Client: The target is a VWA domain-containing protein from Gammaproteobacteria.

Target sequence: MKSTTSKIRTQLYGLVQASQRVAHRNQRSGKRVDARKLHRVVTGDTRVFLKPEAKKRPNTAVHILVDMSSSMAYKAANGKERQDIAREASLAISMALEAIPGVNPAVTFFGGNRNQPVFSVVKHGDTVQNRAGRFGFKATGGTPMAEAMWYAAFELTKTREERKMLIVVTDGQPQSAPACRSVIDLCERSDVEVIGIGVETTAVSGLFQKNIVIDDAAALQRTLFKLMERSLTAFAA

Starting minibinder: DRDDRDDRDDRDDDDELEREEDASMQRFARLLTRAVQNPDLKPEVIAELARLAKKFAKKSPAFAKAVKVFAKKILEN

Here is the predicted structure of the unmutated complex.
């Protein structure tokens, strides 16, 4: 049986390669030549070639925060619990992103108790398959969204990728909207793109400048993949 | 062989250090969140925030810059 993850990964990889070809074309002006290519002087028509920077990566770190508060144990319209849908979607997208050169994914769940608001599932640089068991964290507790975003922002600042993206998946209101606004404002001022995805909630519309509201939790995986597809192909410049 | 087990324990030390950093960052995140919610923080909380801010600033200059912007915004309110 063909895997949905495998199909989507192939699609993302193809689009990233197309983005890299655009970067090649933009780089034919030859600003900085790779040192190992200096002896291959381009004469005539080959100098327009894509050589000086034949390989450009998306150079993107993506941190995915997934709400695992108690409300995520509720069933969606299709009979599946929201937590199972979110768990499956985050596993699928992280496996697909990991396979794309220059993309550095991480997944963190938030909820739990007051003293431990986040649960790290996949850290930047981890092999997703080696951390698969951690996706089994069960939904519980409140919605410590601000704390999760601080944690993810710190982790993103440590990555070497130039582009930083923070995606927050939630089914409700945070414990503190003012604290969330503070972190979001800081991220936006610090070149960390922040995007909220509301699963059967409009709460994200009042918190995140960039947000997506999905009416059907079953659309979460497709929504994440479309978001990443657009984001990674647009970064070619 | 009997000695193979001792050599493999070095990974446990690295894992524990990572867990301690995560716990420290989670505590920092909680305190930063409280600072927005309650500007009248106790002196020991302010001292702990300063200590952790210094610790994490050493690990990421970009984060230090972000924390400084945040602190300035809190002081304005």
């Amino acid at each position: 049986m063909k895997s949905t993850t495998s199909k989507i990964r192939t699609q993302l990889y193809g689009l990233v390669q197309a983005s890299q070809r655009v970067a090649h074309r933009n780089q034919r002006s030859g600003k900085r030549v790779d040192a190992r290519k200096l002896h291959r002087v381009v004469t005539g028509d080959t100098r327009v070639f894509l050589k000086p920077e034949a390989k450009k990566r998306p150079n993107t770190a993506v941190h995915i925060l997934v709400d695992m508060s108690s409300s995520m144990a509720y069933k969606a319209a299709n009979g599946k619990e929201r937590q199972d849908i979110a768990r499956e979607a985050s596993l699928a997208i992280s496996m697909a992103l990991e396979a794309i050169p220059g993309v550095n994914p991480a997944v963190t769940f938030f909820g739990g108790n007051r003293n431990q608001p986040v649960f790290s599932v996949v850290k930047h640089g981890d092999t997703v398959q080696n951390r698969a068991g951690r996706f089994g964290f069960k939904a519980t507790g409140g919605t410590p969204m601000a704390e999760a975003m601080w944690y993810a922002a710190f982790e993103l600042t440590k990555t070497r990728e130039e582009r930083k993206m923070l995606i927050v998946v939630t089914d409700g209101q945070p414990q503190s909207a003012p604290a969330c606004r503070s972190v979001i404002d800081l991220c936006e001022r610090s070149d960390v793109e922040v995007i909220g995805i509301g699963v059967e909630t409009t709460a994200v519309s009042g918190l995140f400048q960039k947000n997506i509201v999905i009416d059907d939790a079953a659309a979460l995986q497709r929504t994440l993949f479309k978001l990443m597809e657009r984001s990674l192909t647009a970064f070619a410049a | 062989d009997r000695d193979d087990r001792d050599d493999r324990d070095d990974r446990d030390d690295d894992d524990e250090l990572e867990r301690e950093e995560d716990a420290s960052m989670q505590r920092f995140a909680r305190l930063l969140t409280r600072a927005v919610q309650n500007p009248d923080l106790k002196p020991e909380v302010i001292a702990e925030l300063a200590r952790l801010a210094k610790k994490f600033a050493k690990k990421s200059p970009a984060f230090a810059k972000a924390v400084k912007v945040f602190a300035k915004k809190i002081l304005e309110n």

Consultant: All the structures and outcomes here come from computation, not experiment.

Client: Round one puts histidine in place of Arg30 in the binder's first helix, with aspartate for Phe70 and arginine for Lys73 in its third. What happens?

Consultant: The modelled interaction gets weaker. Arg30 lies against the target's Asn115 and Pro117, whereas histidine only grazes Arg114 and Glu147. Position 70 trades packing on target Trp150 and Ser182 for a salt bridge to Arg189, and position 73 loses its bridge to Asp185. The blame can't be apportioned.

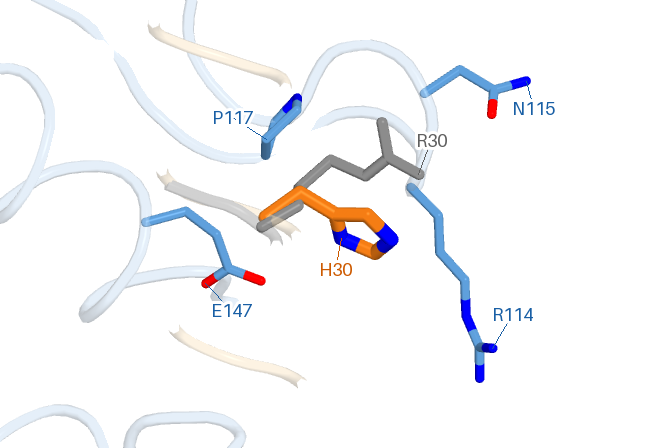
Histidine (orange) in place of Arg30 (gray), with target Arg114, Asn115, Pro117 and Glu147 (blue). Each close-up shows one of several predicted models, with close polar atoms joined by dashes; only those that persist from model to model count as bonds in the text.

Client: What about lysine in place of Glu44 in the second helix, with leucines for Ala66 and Val69 in the third?

Consultant: The calculation disfavors them. Position 44 has no lasting contact either way. Ala66 and Val69 both touch target Leu186, but Leu66 meets Thr157 instead and Leu69 finds no steady partner. The bridge to target Asp185 also goes.

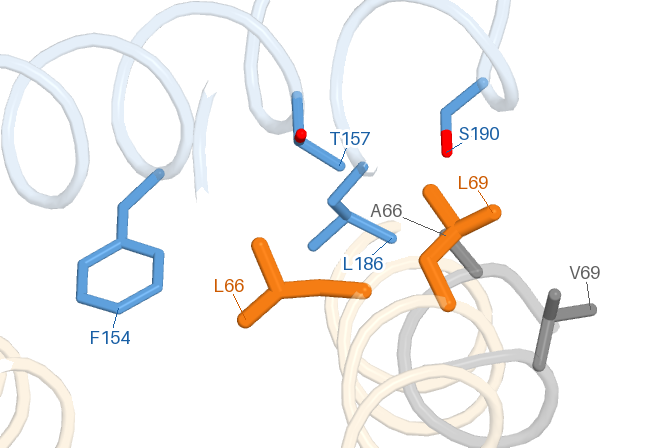
Leucines in place of Ala66 and Val69, with target Thr157 and Leu186.

Client: And glutamate in place of Gln26, in the first helix?

Consultant: That is predicted to be very harmful, leaving no reliable placement. Gln26 rests on target Gln116, Pro117 and Val118 and hydrogen-bonds to the Val118 backbone. Glutamate has a similar shape, but its charged side chain cannot donate a hydrogen bond, which may be the trouble.

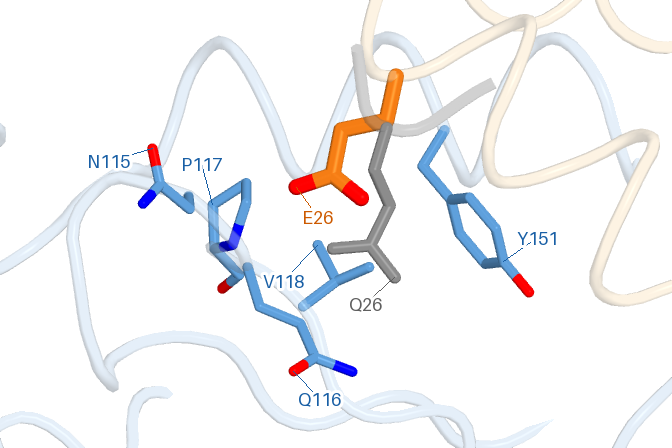
Glutamate in place of Gln26, with target Gln116, Pro117 and Val118.

Client: Next come glycine in place of Arg30, threonine for the loop residue Ser60, and leucine for Phe70.

Consultant: By the model, this variant is far less likely to bind, and its position is uncertain. The original residues touch the target's Asn115 and Pro117, hydrogen-bond to Thr157 and cover Trp150, respectively. Any of these could matter.

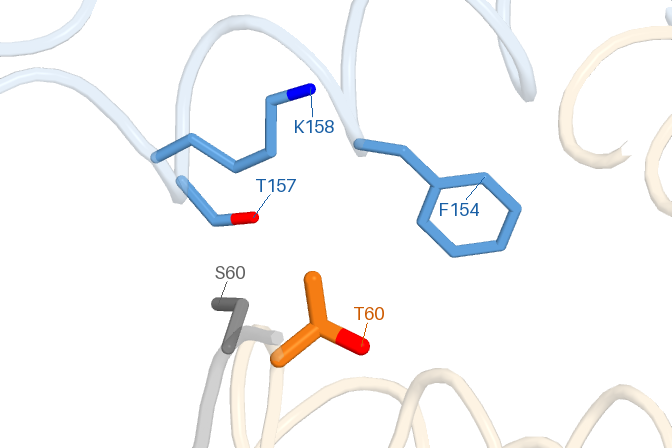
Threonine in place of Ser60, with target Phe154, Thr157 and Lys158.

Client: How does lysine in place of Glu21, in the first helix, fare?

Consultant: It is expected to reduce affinity sharply, and no convincing complex emerges. Glu21 forms a salt bridge with target Lys158, despite the like-charged Glu155 nearby. Lysine probably turns that attraction into repulsion.

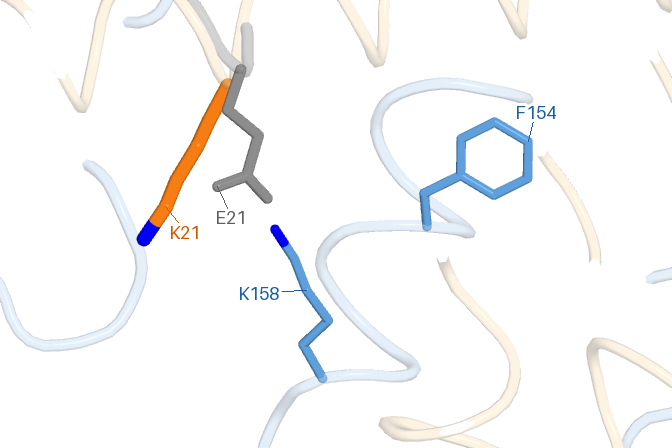
Lysine in place of Glu21, with target Phe154 and Lys158.

Client: Further along that helix, isoleucine in place of Thr33?

Consultant: The calculation strongly disfavors it. Thr33 sits against target Glu147, while the variant cannot be placed with confidence. A larger side chain without a hydroxyl may fit poorly beside that acid.

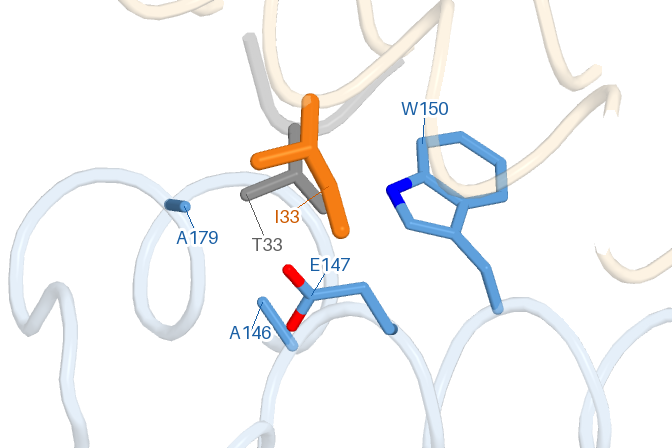
Isoleucine in place of Thr33, with target Glu147, Trp150 and Ala179.

Client: And phenylalanine in place of Thr33?

Consultant: It too is predicted to be very harmful. There is no trustworthy arrangement to inspect, but the ring plausibly overfills threonine's space beside target Glu147.

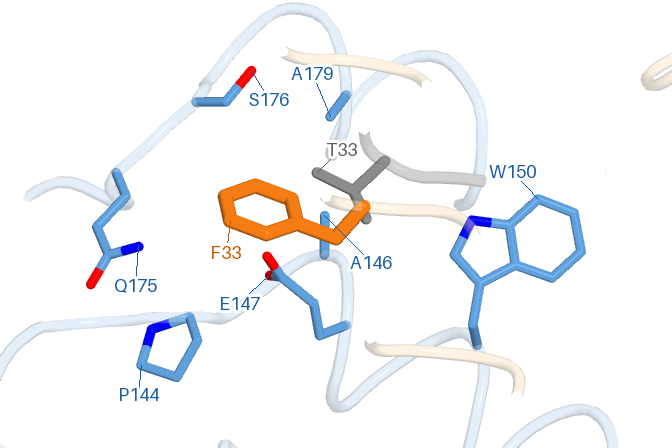
Phenylalanine in place of Thr33, with target Ala146, Glu147 and Trp150.

Client: Round eight has histidine in place of Glu18 and glycine for Leu32 in the first helix, plus leucine for Phe56 in the second.

Consultant: Binding becomes much less likely, by the model, with no clear docking position. The original residues contact target Lys123, Trp150 and Phe154, respectively. Glycine removes a side chain and tends to loosen helices, though its effect isn't isolated.

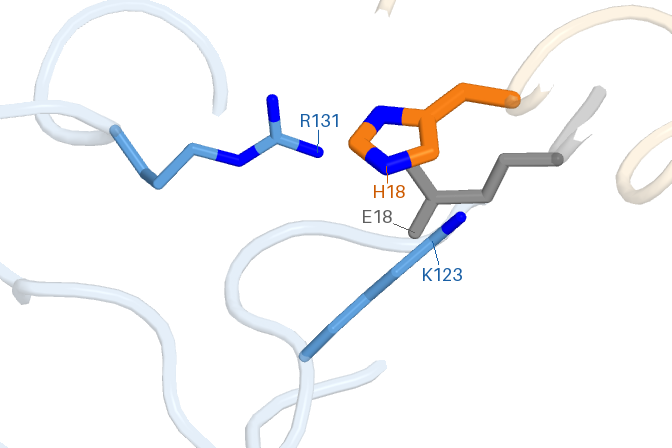
Histidine in place of Glu18, with target Lys123 and Arg131.

Client: What of arginine in place of Asp22, glycine for Ala57 and asparagine for Lys73, one in each helix?

Consultant: The modelled interaction gets much stronger, and all three enter the working design. Arg22 gives up aspartate's salt bridge to target Lys123 and hydrogen bond to Tyr151, but still leans on that ring and may relieve repulsion from Glu155. Asn73 exchanges the bridge to target Asp185 for contact with Leu186 and a hydrogen bond to Ser190. Position 57 has no steady contact before or after. The binder shifts, and its Asp14 now pairs with target Lys123. No single substitution can take the credit.

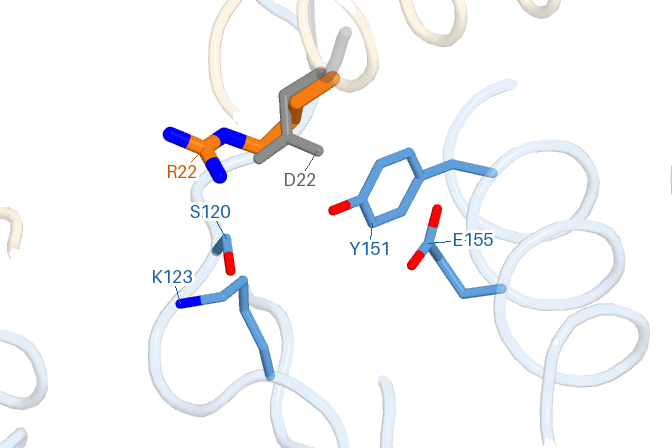
Arginine in place of Asp22, with target Lys123, Tyr151 and Glu155.

Client: From there, serine in place of Ala66?

Consultant: That is expected to reduce affinity. Ala66 now nestles against target Phe154 and Thr157. Serine hydrogen-bonds to both, but the binder's Lys65 loses its bonds to the backbone of target Thr157 and Thr159, perhaps a poor exchange.

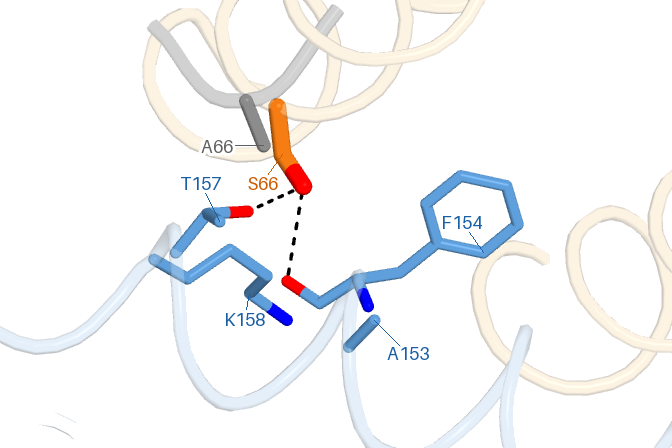
Serine in place of Ala66, with target Phe154 and Thr157.

Client: Methionine in place of Ala29, in the first helix?

Consultant: The modelled interaction gets far weaker. Alanine touches target Glu147, whereas methionine reaches Trp150 and Tyr151. The binder's Arg22, Gln26 and Arg30 lose their packing against target Tyr151, Val118 and Pro117, suggesting that the added bulk displaces its neighbors.

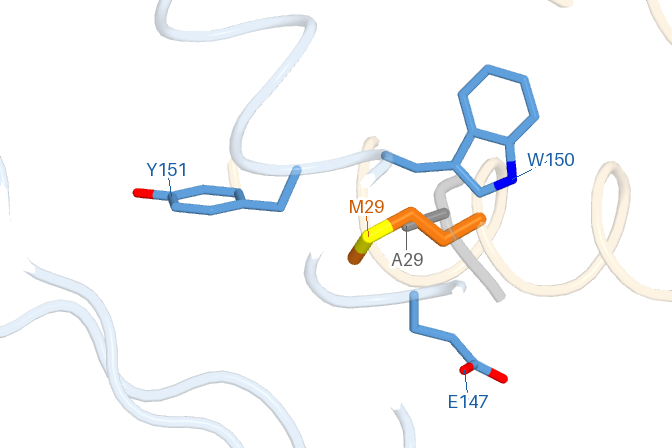
Methionine in place of Ala29, with target Glu147, Trp150 and Tyr151.

Client: How about leucines in place of Ala29 and the loop residue Asp12, with phenylalanine for Leu32?

Consultant: This set is heavily disfavored by the calculation. Position 12 loses only glancing contacts. Leu29 spreads from target Glu147 to Pro117, Val118, Trp150 and Tyr151, and Phe32 keeps Trp150 while adding Ala146 and Val183. Yet the binder shifts, losing its Asp14 salt bridge and some packing by Arg22 and Gln26. New contacts can cost existing ones.

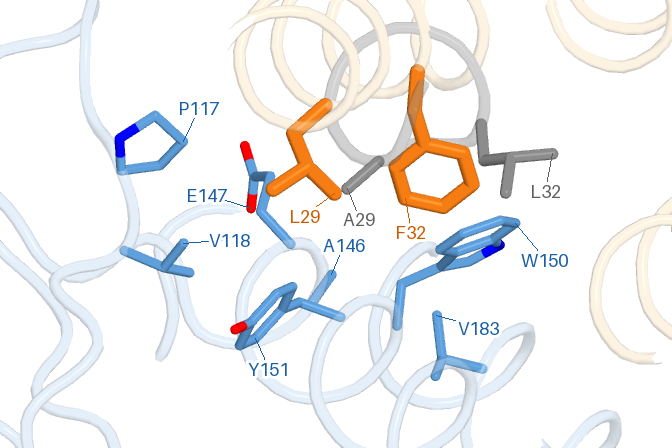
Leucine in place of Ala29 and phenylalanine for Leu32, with target Glu147, Trp150 and Tyr151.

Client: Leucine in place of Val67, in the third helix?

Consultant: It is predicted to be helpful and joins the working design. Both side chains touch target Phe154, but with leucine the binder's Ala29, Thr33 and Gln37 gain contacts with target Trp150, Ala179 and Pro178. The longer side chain may seat the first helix better.

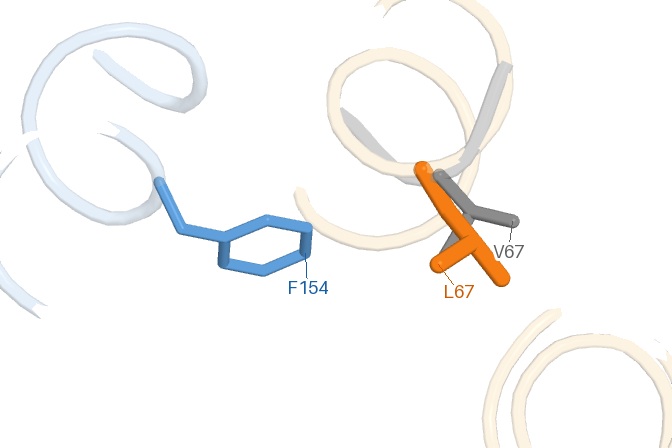
Leucine in place of Val67, with target Phe154.

Client: What does tyrosine in place of Gln26 do?

Consultant: It makes binding less likely, by the model. Tyrosine keeps the bond to target Val118 and reaches Tyr151, but leaves Gln116 and Pro117. The binder's Arg22 and Arg30 lose contacts too, so slimmer glutamine seems the better fit.

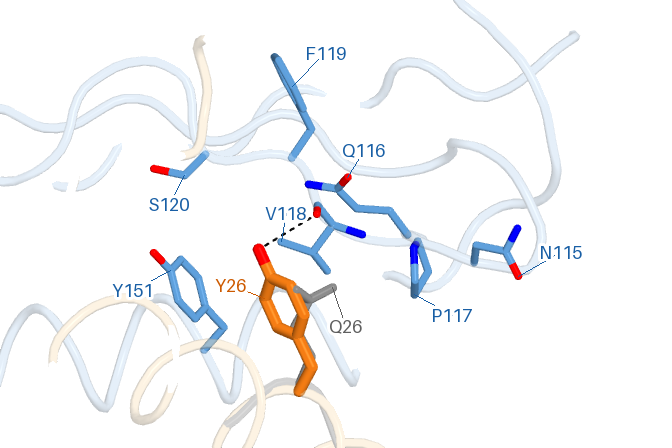
Tyrosine in place of Gln26, with target Pro117, Val118 and Tyr151.

Client: And leucine in place of Glu21?

Consultant: A large drop in affinity is expected, with no dependable structure for the complex. Like lysine, leucine cannot form the salt bridge to target Lys158, which suggests that the negative charge itself matters.

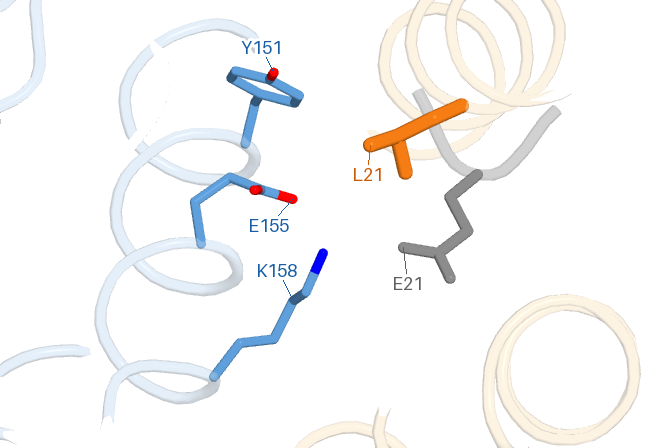
Leucine in place of Glu21, with target Glu155 and Lys158.

Client: Tyrosine in place of Asn73?

Consultant: The calculation favors it, so the working design takes it on. Tyrosine gives up the hydrogen bonds to target Arg189 and Ser190 but makes others to Ser182 and Asp185, while lying along Asp185, Leu186 and Arg189. A broad ring with a polar tip seems suited to this mixed surface.

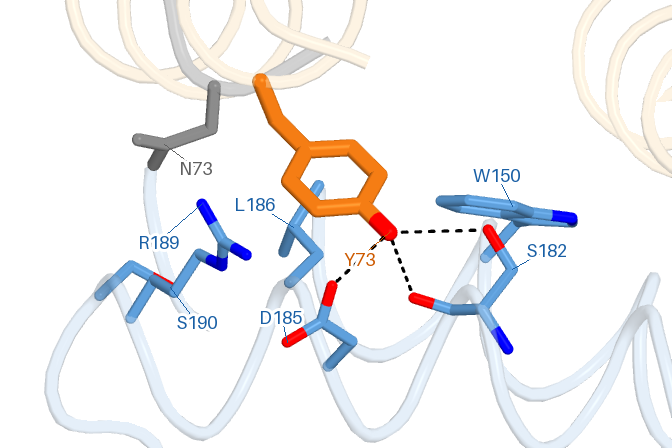
Tyrosine in place of Asn73, with target Ser182, Asp185, Leu186 and Arg189.

Client: Now tryptophan in place of Ala29, methionine for Leu32 and phenylalanine for Ala66.

Consultant: Together they are predicted to be very harmful, and the binder finds no credible seat. Ala29 and Leu32 ordinarily meet target Trp150, and Ala66 meets Phe154, Thr157 and Lys158. Large rings at the alanine sites probably cause crowding, though the effects can't be separated.

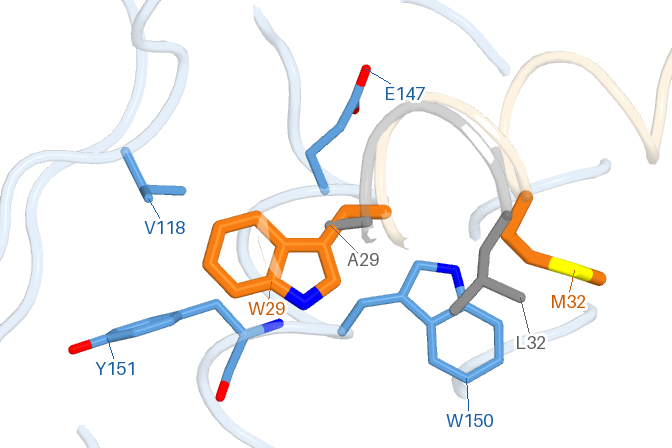
Tryptophan in place of Ala29 and methionine for Leu32, with target Glu147 and Trp150.

Client: Serine in place of Thr33?

Consultant: That is predicted to be harmless, with no clear gain, so threonine stays. Serine loses the contact with target Ala179 but retains the one with Glu147 and the hydrogen bond threonine now makes to Trp150. A small side chain with a hydroxyl appears sufficient.

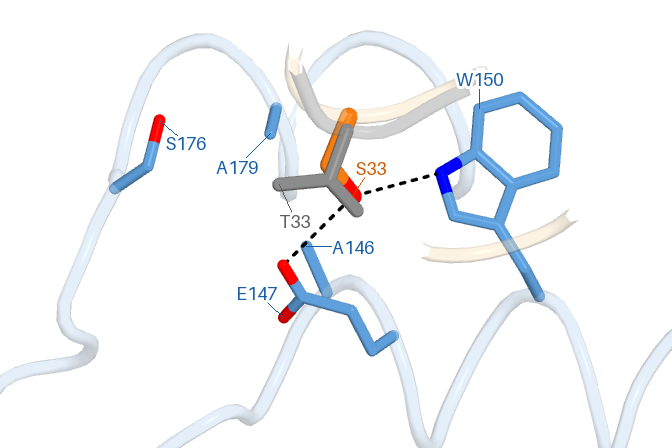
Serine in place of Thr33, with target Glu147, Trp150 and Ala179.

Client: Which design ranks highest overall?

Consultant: The working design carrying Arg22, Gly57, Leu67 and Tyr73, whose modelled interaction is far stronger than the starting design's.

Its sequence: DRDDRDDRDDRDDDDELEREERASMQRFARLLTRAVQNPDLKPEVIAELARLAKKFGKKSPAFAKALKVFAKYILEN

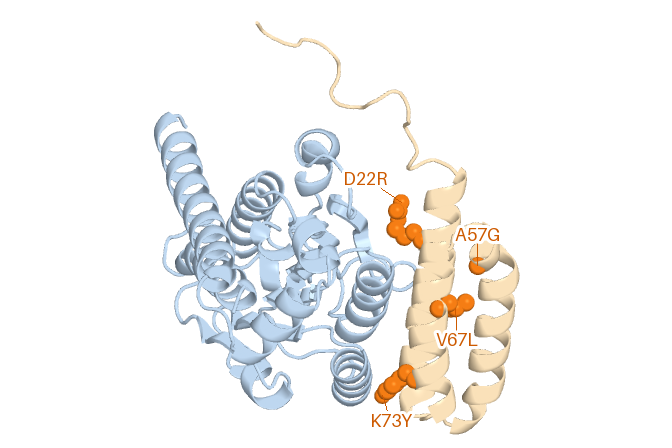
The final complex, with the target pale blue, the binder pale orange and its changed side chains as orange spheres.

Client: So what does this target want from a binder?

Consultant: The predictions favor hydrophobic cover for the target's Trp150 and Phe154, supplied by the binder's Met25, Leu32, Phe63, Leu67 and Phe70, with small alanines at 29 and 66. Around that core, they favor an acid at 21 for target Lys158, glutamine at 26 for the Val118 backbone, threonine or serine at 33 for Trp150, and tyrosine at 73 for Ser182 and Asp185. Arginine at 22, against target Tyr151, is supported only as part of a combination.

They disfavor removing the acid at 21, glutamate or tyrosine at 26, extra bulk at 29 or 33, and serine at 66, even where the substitution adds contacts of its own.